Engineer: A phenylalanine sits toward one end of this helical site, with tyrosines and a pair of arginines nearby. The target is an Hpt domain-containing protein from a Flavobacteriales bacterium, and the binder is a 92-residue minibinder.

Target sequence: MMEPALTDLDYLERFCKGDRTRMERYISMYLQGAPDLFAKLTEALAANDGDALAISAHSLRPQVNYMGAQRLFDMLTALEQRARAEGAAACTGMVHEVLELNGNVMAELLARPGHSS

Starting binder: SEEEIERLEDEAMEAMKNIQKKLSKAGGNTDELRAELSDKWEEFMQVLAIAENDPSVSDETIIKELKKLLKKLKKLSKKVSVFAAAVAAASQ

This is the structural model for those sequences.
């Protein structure tokens, strides 16, 4: 049974001109750096700070785009918009969905054949 | 050249990641500095999108834009370092 891929690395491969070493370096940078950035979403939610939540969601979009994680990108865009329009408390469910989806994105990246960084 | 563009892209990415690390360790309220970093990530992605999708834009133009971005990133890195030092000093 095939499951839909959460990432699409064709963009990263074109950016890297097929250089596997560069690709793995950028994937490793995501894996090492993304947890701290996603934790800012939880912090903003706990502070009931809609502006901080929107800034944090906005800041994550370029990085998830690098991994071709379109669903996560779209959810972060919606999260940013809702946080600005309705405040942080309205975003509790969305933040949890974003965190879960990123966990699955990271698991997919780690499970790739040949990944060693 | 393509080698120069690659070098500048890698340098910009590394600079932004280093700024992110500094912000993660800094005390105090970093919201404004994080917004500035996010703006630089957006600029970087715009340059990459042009380089990928618009063949009429020359390598020279891409190099020029990446060098401008690196200059902004160096300024931001220093600004973050000064902020972090000021916060650390205030906690003594």
């Amino acid at each position: 049974m095939m499951e839909p891929a959460l990432t699409d690395l064709d963009y990263l491969e074109r950016f890297c001109k097929g250089d596997r070493t560069r690709m793995e370096r950028y994937i490793s940078m995501y894996l090492q750096g993304a947890p701290d950035l996603f934790a800012k979403l939880t912090e903003a939610l706990a502070a009931n700070d809609g502006d901080a939540l929107a800034i944090s969601a906005h800041s994550l979009r370029p990085q998830v785009n690098y991994m071709g994680a379109q669903r996560l990108f779209d959810m972060l865009t919606a999260l940013e918009q809702r946080a600005r329009a309705e405040g942080a408390a309205a975003c509790t469910g969305m933040v949890h969905e974003v965190l879960e989806l990123n966990g699955n994105v990271m698991a997919e990246l780690l499970a790739r054949p040949g990944h060693s960084s | 050249s393509e080698e120069e563009i690659e070098r500048l892209e890698d340098e910009a990415m590394e600079a932004m990641k280093n700024i992110q690390k500094k912000l993660s360790k800094a005390g105090g309220n970093t919201d404004e500095l994080r917004a500035e970093l996010s703006d630089k990530w957006e600029e970087f992605m715009q340059v990459l999108a042009i380089a990928e999708n618009d063949p009429s834009v020359s390598d020279e133009t891409i190099i020029k834009e990446l060098k401008k971005l690196l200059k902004k990133l160096k300024k931001l890195s220093k600004k973050v370092s000064v902020f972090a030092a000021a916060v650390a000093a205030a906690s003594q």

Analyst: That is the target's Phe15, and the binder lays its first two helices across the site. Nothing here is measured: the structures are predicted, and every statement about binding is inferred from them. Each mutant is compared with the parent, the best design up to that point.

Engineer: What happens with E6N, Q20E and L48Y together?

Analyst: This is expected to be a weaker binder. In the parent, helix 1 has Glu6 against the target's Arg22 and Gln20 hydrogen-bonded to the target's Gln63, while Leu48 on helix 2 meets the target's Phe15. The mutant has no reliable placement, so the responsible mutation is unclear.

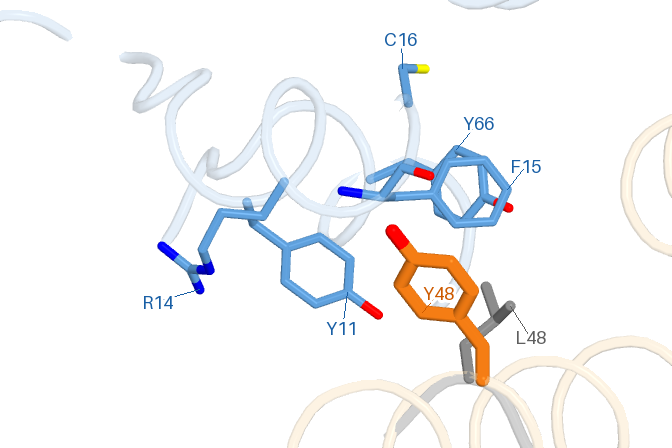
L48Y overlaid on the parent's pose near target Phe15 and Tyr66, with the old side chain gray, the new one orange and target residues blue. These views use one predicted model apiece and draw its polar contacts as dashes; the text goes by what most predictions agree on, which may be fewer bonds.

Engineer: What about M13L, on helix 1?

Analyst: Predicted binding is about the same, so the parent stays. Methionine reaches the target's Tyr26 and Tyr66, while the shorter leucine keeps only Tyr26. The binder's Asp10 also loses its salt bridge to the target's Arg22, at no evident net cost.

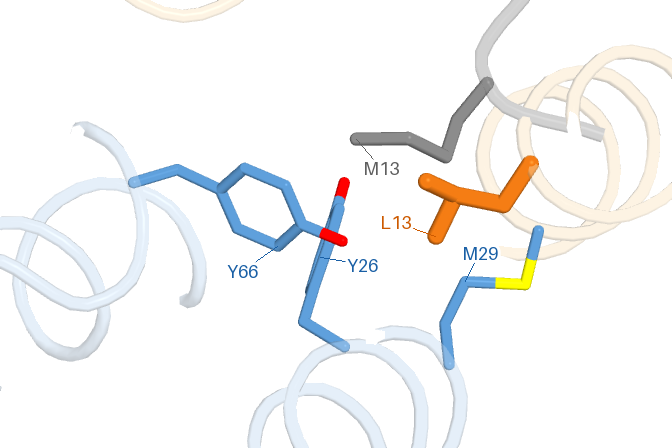
M13L beside target Tyr26, Met29 and Tyr66.

Engineer: And E6Q by itself?

Analyst: It is expected to bind about as well as the parent, which is kept. Glutamine removes a negative charge beside the target's Arg22. The mutant's pose is uncertain, so this is thin evidence that the charge is dispensable.

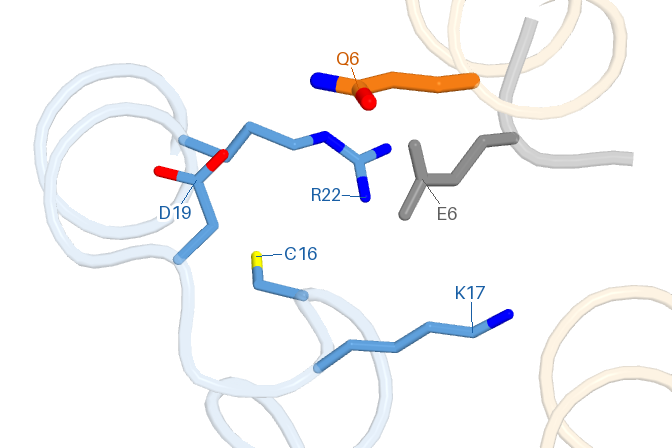
E6Q near target Asp19 and Arg22.

Engineer: How does W41M fare, in the middle of helix 2?

Analyst: It is expected to be a stronger binder and becomes the parent. Tryptophan lies against the target's Pro62 and Gln63. Methionine keeps Gln63 and adds a hydrogen bond, involving backbone, with the target's Tyr66. A slim, flexible chain may let the helix settle better than a rigid double ring does.

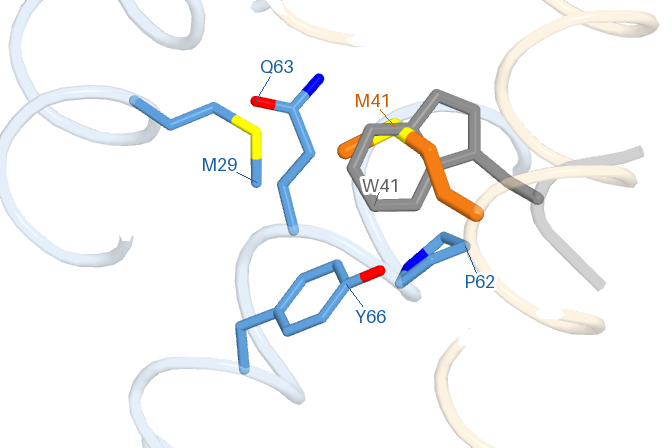
W41M among target Pro62, Gln63 and Tyr66.

Engineer: Next come M16Q, K17M and R34K.

Analyst: A much weaker binder is expected. In the parent, binder residues 16 and 17 graze the target's Met29, and Arg34 on helix 2 rests against the target's Leu37, close to the like-charged Lys40. Lysine at 34 would preserve that repulsion, but without a dependable pose, no one mutation can be blamed.

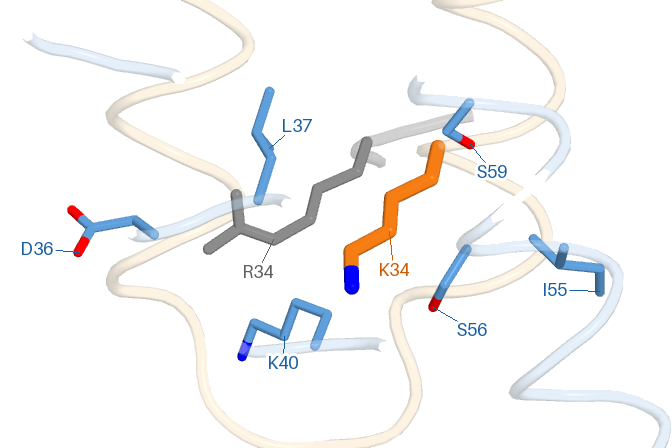
R34K near target Asp36, Leu37 and Lys40.

Engineer: What do D31N, M41W and V47E do?

Analyst: This mutant, too, is expected to be a far weaker binder, and its position is unresolved. The parent's Asp31 touches the target's Ile55, and its Val47 has no consistent partner. Restoring tryptophan at 41 undoes the earlier gain, though the other two mutations may also contribute.

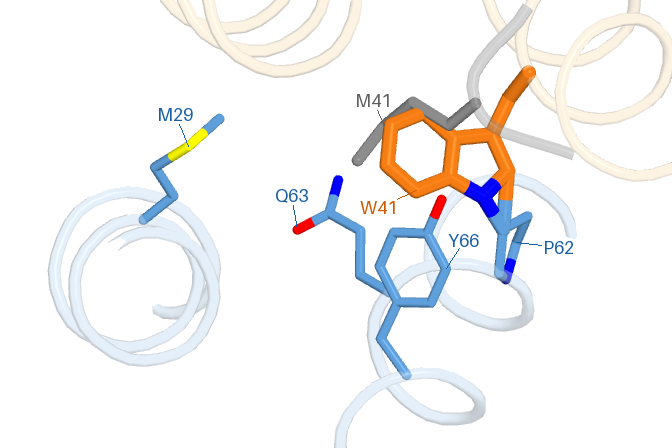
M41W beside target Met29, Pro62, Gln63 and Tyr66.

Engineer: And A35S, M45I and L48V, all on helix 2?

Analyst: Predicted binding is essentially unchanged, and none is adopted. Serine, like alanine, only skims the target around Ile55 and Ser59. Isoleucine at 45 retains the target's Phe15, Asn65 and Tyr66 and adds Pro62, while valine at 48 still meets Phe15. This patch seems to accept different aliphatic shapes.

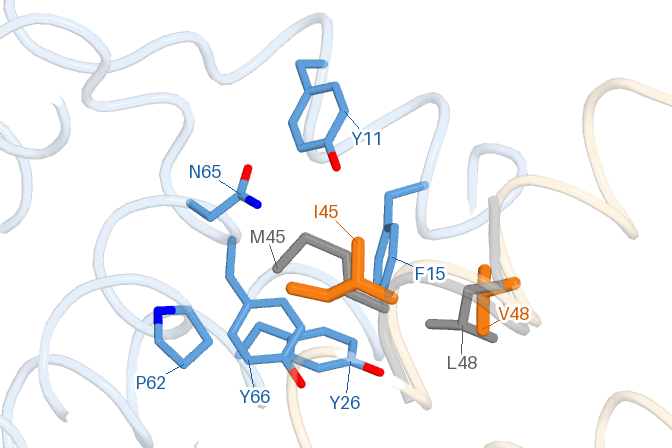
M45I and L48V around target Phe15, Pro62, Asn65 and Tyr66.

Engineer: What does R34Y give?

Analyst: A stronger binder is expected, and this is the new parent. Tyrosine keeps the contact with the target's Leu37 and lies along its Lys40, where arginine brought positive charges together. Relieving that repulsion plausibly helps. Nearby, the binder's Thr30 gains a hydrogen bond to Lys40, and its Ala35 a backbone hydrogen bond with the target's Ser59.

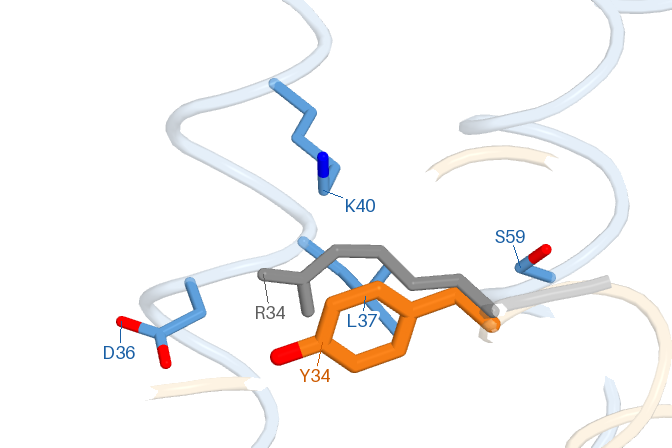
R34Y beside target Leu37 and Lys40.

Engineer: Back on helix 1, what about D10H, Q20R and S24N?

Analyst: They are expected to make a much weaker binder. The parent's Asp10 forms salt bridges with the target's Arg22 and Arg25, its Gln20 hydrogen-bonds to the target's Gln63, and its Ser24 brushes the target's Asp36. Losing the acid could be costly, but the mutations come together and leave no trustworthy pose.

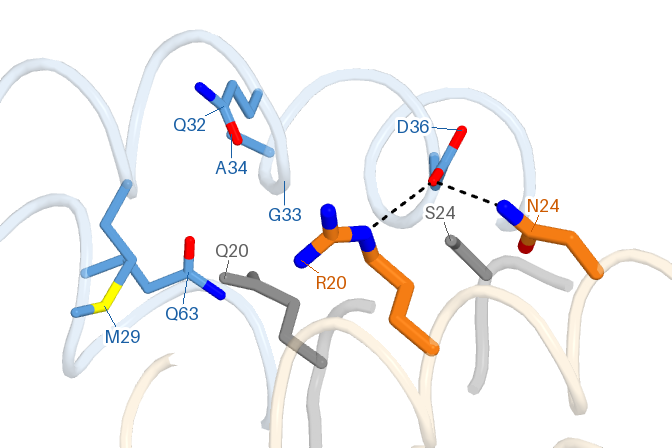
Q20R and S24N near target Gly33, Asp36 and Gln63.

Engineer: How about D31W, near the start of helix 2?

Analyst: It is expected to be a weaker binder. Aspartate now forms a salt bridge with the target's Lys40. Tryptophan trades that for contact with the target's Lys40, Glu43, Ala44 and Ala52, plus a hydrogen bond to Ser56. Farther along, the binder's Ala35, Ser38 and Met41 lose contacts, suggesting that the ring displaces the helix.

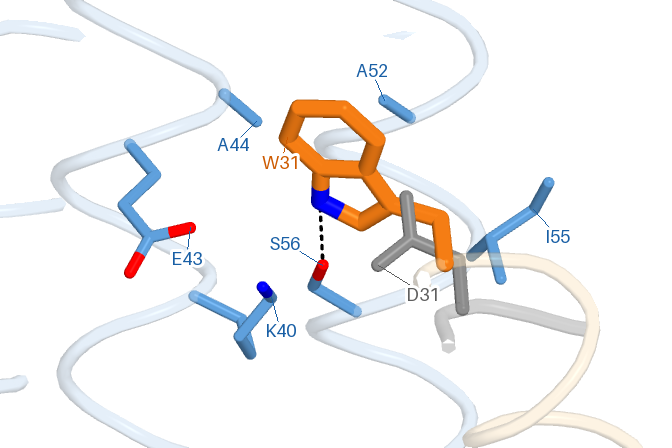
D31W among target Lys40, Glu43, Ala44, Ala52 and Ser56.

Engineer: What of D10V, D39E and E42Q?

Analyst: Expect a far weaker binder. Valine at 10 touches the target's Arg25 but cannot replace the salt bridges to it and Arg22. On helix 2, residue 39 loses its faint contact with the target's His58, and residue 42 loosens from the target's Pro62. The missing acid at 10 is a likely cause, although no mutant isolates it.

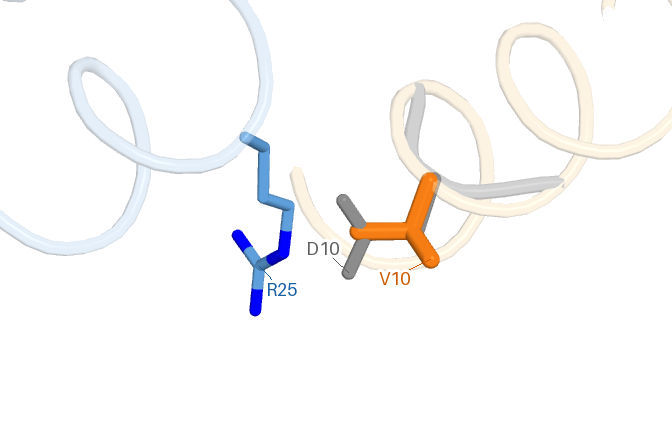
D10V beside target Arg25, with the parent overlaid on the mutant's pose.

Engineer: And E32D alone?

Analyst: The mutant is expected to be a much weaker binder, with no settled pose. The parent's Glu32 only grazes the target's Ile55, so the contacts do not explain the drop. Aspartate is less favorable within helices, which might matter here.

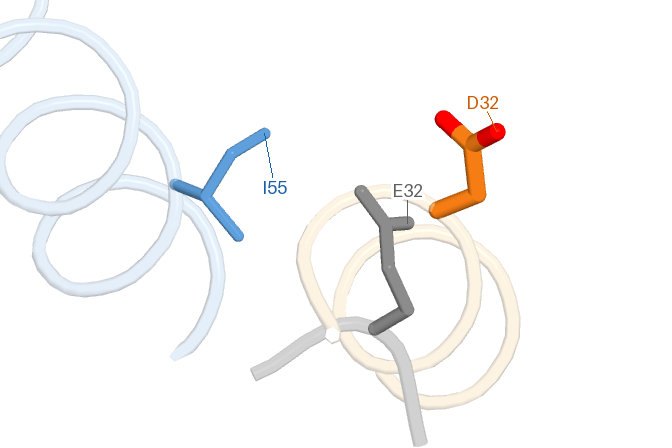
E32D near target Ile55.

Engineer: What happens with E6Q, E9Y and M41K?

Analyst: Again, a far weaker binder is expected. The parent's Glu6 touches the target's Arg22, and its Glu9 forms a salt bridge there; both charges go. Lysine also puts a charge where the binder's Met41 nestles among the target's Met29, Gln63 and Tyr66. Either could hurt, and the pose is too uncertain to separate them.

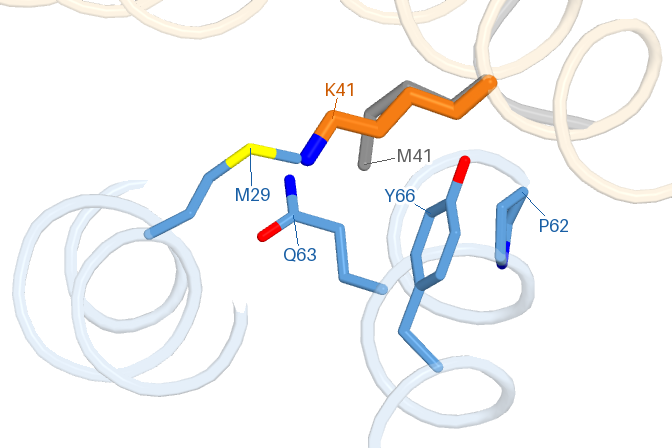
M41K overlaid on the parent's pose near target Met29, Gln63 and Tyr66.

Engineer: Then E2K, Y34R and M41W?

Analyst: This combination is expected to be a much weaker binder and cannot be placed reliably. It reverses both earlier gains, giving up tyrosine beside the target's Lys40 and methionine beside its Tyr66. The binder's Glu2 also lies just within reach of the target's Lys17, where another lysine could be unwelcome.

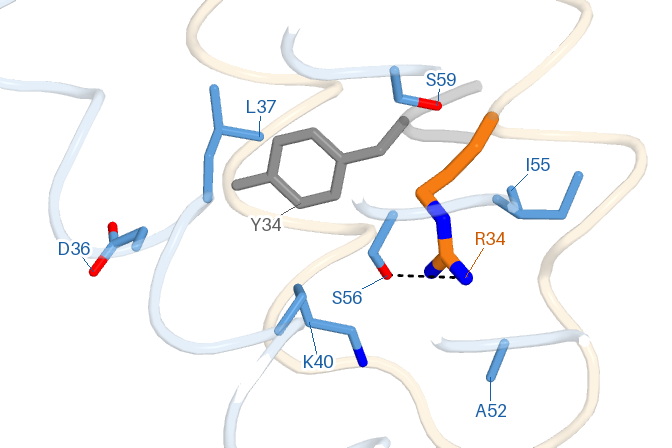
Y34R near target Leu37, Lys40 and Ser56.

Engineer: What does E14Y do on helix 1?

Analyst: It is expected to yield a far weaker binder, without a credible pose. The parent's Glu14 has only slight contact with the target's Arg25. Losing negative charge near that arginine may matter, but so light a contact does not account for the size of the effect.

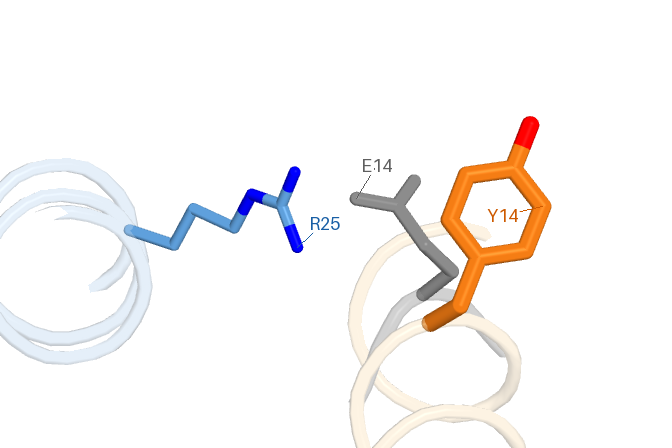
E14Y near target Arg25.

Engineer: How do K17E, A49L and E52N turn out?

Analyst: Together they are expected to make a stronger binder, which becomes the parent. Glutamate at binder position 17 keeps lysine's contact with the target's Met29 and adds a salt bridge to its Arg25. On helix 2, leucine at 49 presses against the target's Phe15, which alanine scarcely reaches. Asparagine at 52 swaps a faint contact with the target's Arg14 for a hydrogen bond to the Phe15 backbone. The credit belongs to the set.

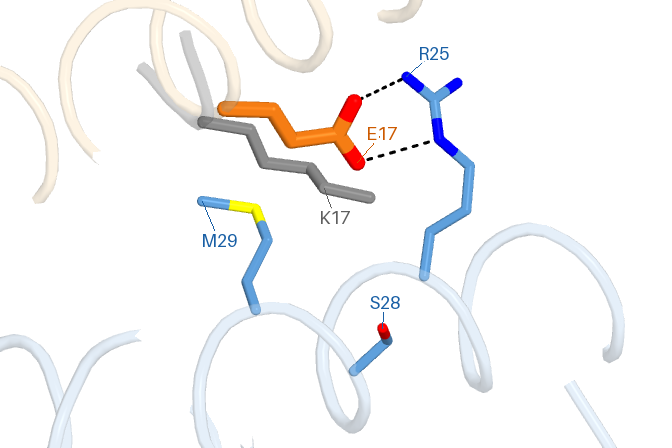
K17E beside target Arg25 and Met29.

Engineer: And M13L, M16I and F44Q?

Analyst: This mutant is expected to be a stronger binder, and it takes over as parent. Leucine at 13 keeps the target's Arg22, Arg25 and Tyr26 and adds Met29, which isoleucine at 16 continues to touch. At 44 on helix 2, phenylalanine simply rests against Tyr26, whereas glutamine hydrogen-bonds to both the target's Tyr26 and Tyr66. An amide suits tyrosine hydroxyls, but its share is unknown. M13L alone is neutral in the starting design, which may not hold here.

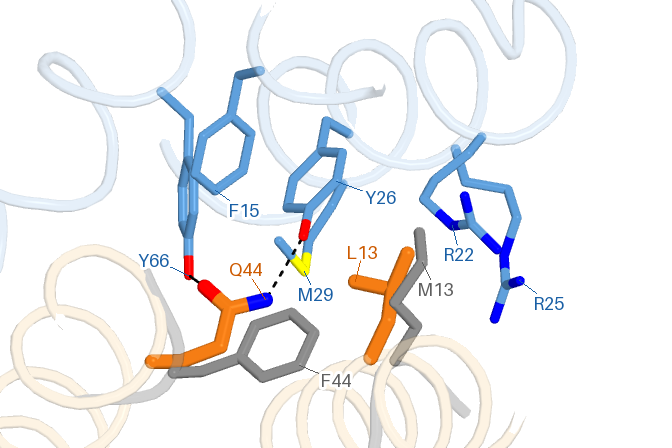
M13L and F44Q among target Arg22, Arg25, Tyr26, Met29 and Tyr66.

Engineer: What about T30W, in the loop between the helices?

Analyst: Predicted binding hardly moves, so the parent stands. Threonine hydrogen-bonds to the target's Lys40, while tryptophan spreads over its Asp36, Leu37 and Lys40. The binder's Tyr34 loses contact with Lys40, so gains and losses may cancel.

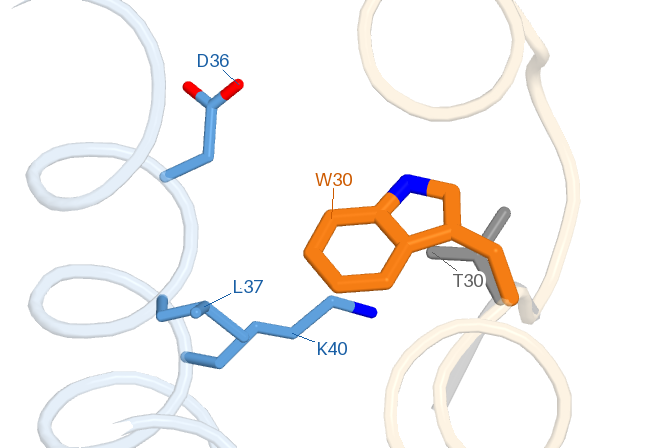
T30W beside target Asp36, Leu37 and Lys40.

Engineer: Which design is best overall?

Analyst: The one carrying M13L, M16I, K17E, R34Y, W41M, F44Q, A49L and E52N. It has a confidently modelled interface and is expected to be a far stronger binder than the starting design.

Final binder: SEEEIERLEDEALEAIENIQKKLSKAGGNTDELYAELSDKMEEQMQVLLIANNDPSVSDETIIKELKKLLKKLKKLSKKVSVFAAAVAAASQ

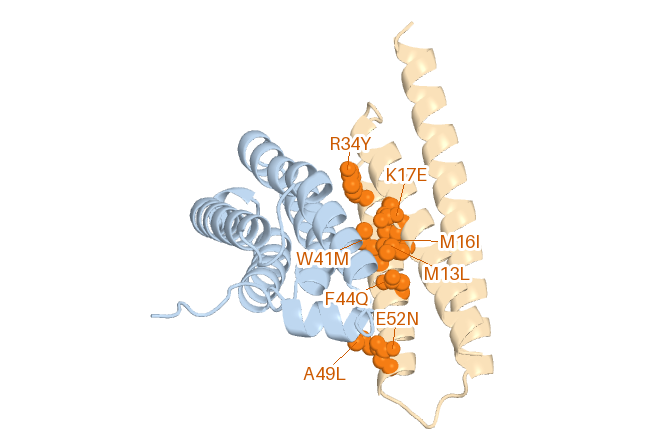
The final complex, with the target pale blue, the binder pale orange and side chains that differ from the start shown as orange spheres.

Engineer: So what does this target want from a binder?

Analyst: The predictions favor acids at binder positions 9, 10 and 17, facing the target's Arg22 and Arg25, with aliphatic residues at 13 and 16 against its Met29. They favor methionine at binder position 41 beside the target's Gln63 and Tyr66, and aliphatic chains at 45, 48 and 49 around its Phe15. Near the target's Lys40, they prefer tyrosine at binder position 34 and aspartate at 31. These two and the methionine have support from single mutations, while the rest is inferred from contacts and combinations.

The favored design also supplies amides: Gln20 for the target's Gln63, Gln44 for its Tyr26 and Tyr66, and Asn52 for its Phe15 backbone. On the binder, the predictions argue against tryptophan at 31 or 41, arginine at 34, aspartate at 32 and tyrosine at 14. Those last two positions show that even a glutamate with little target contact may be worth keeping.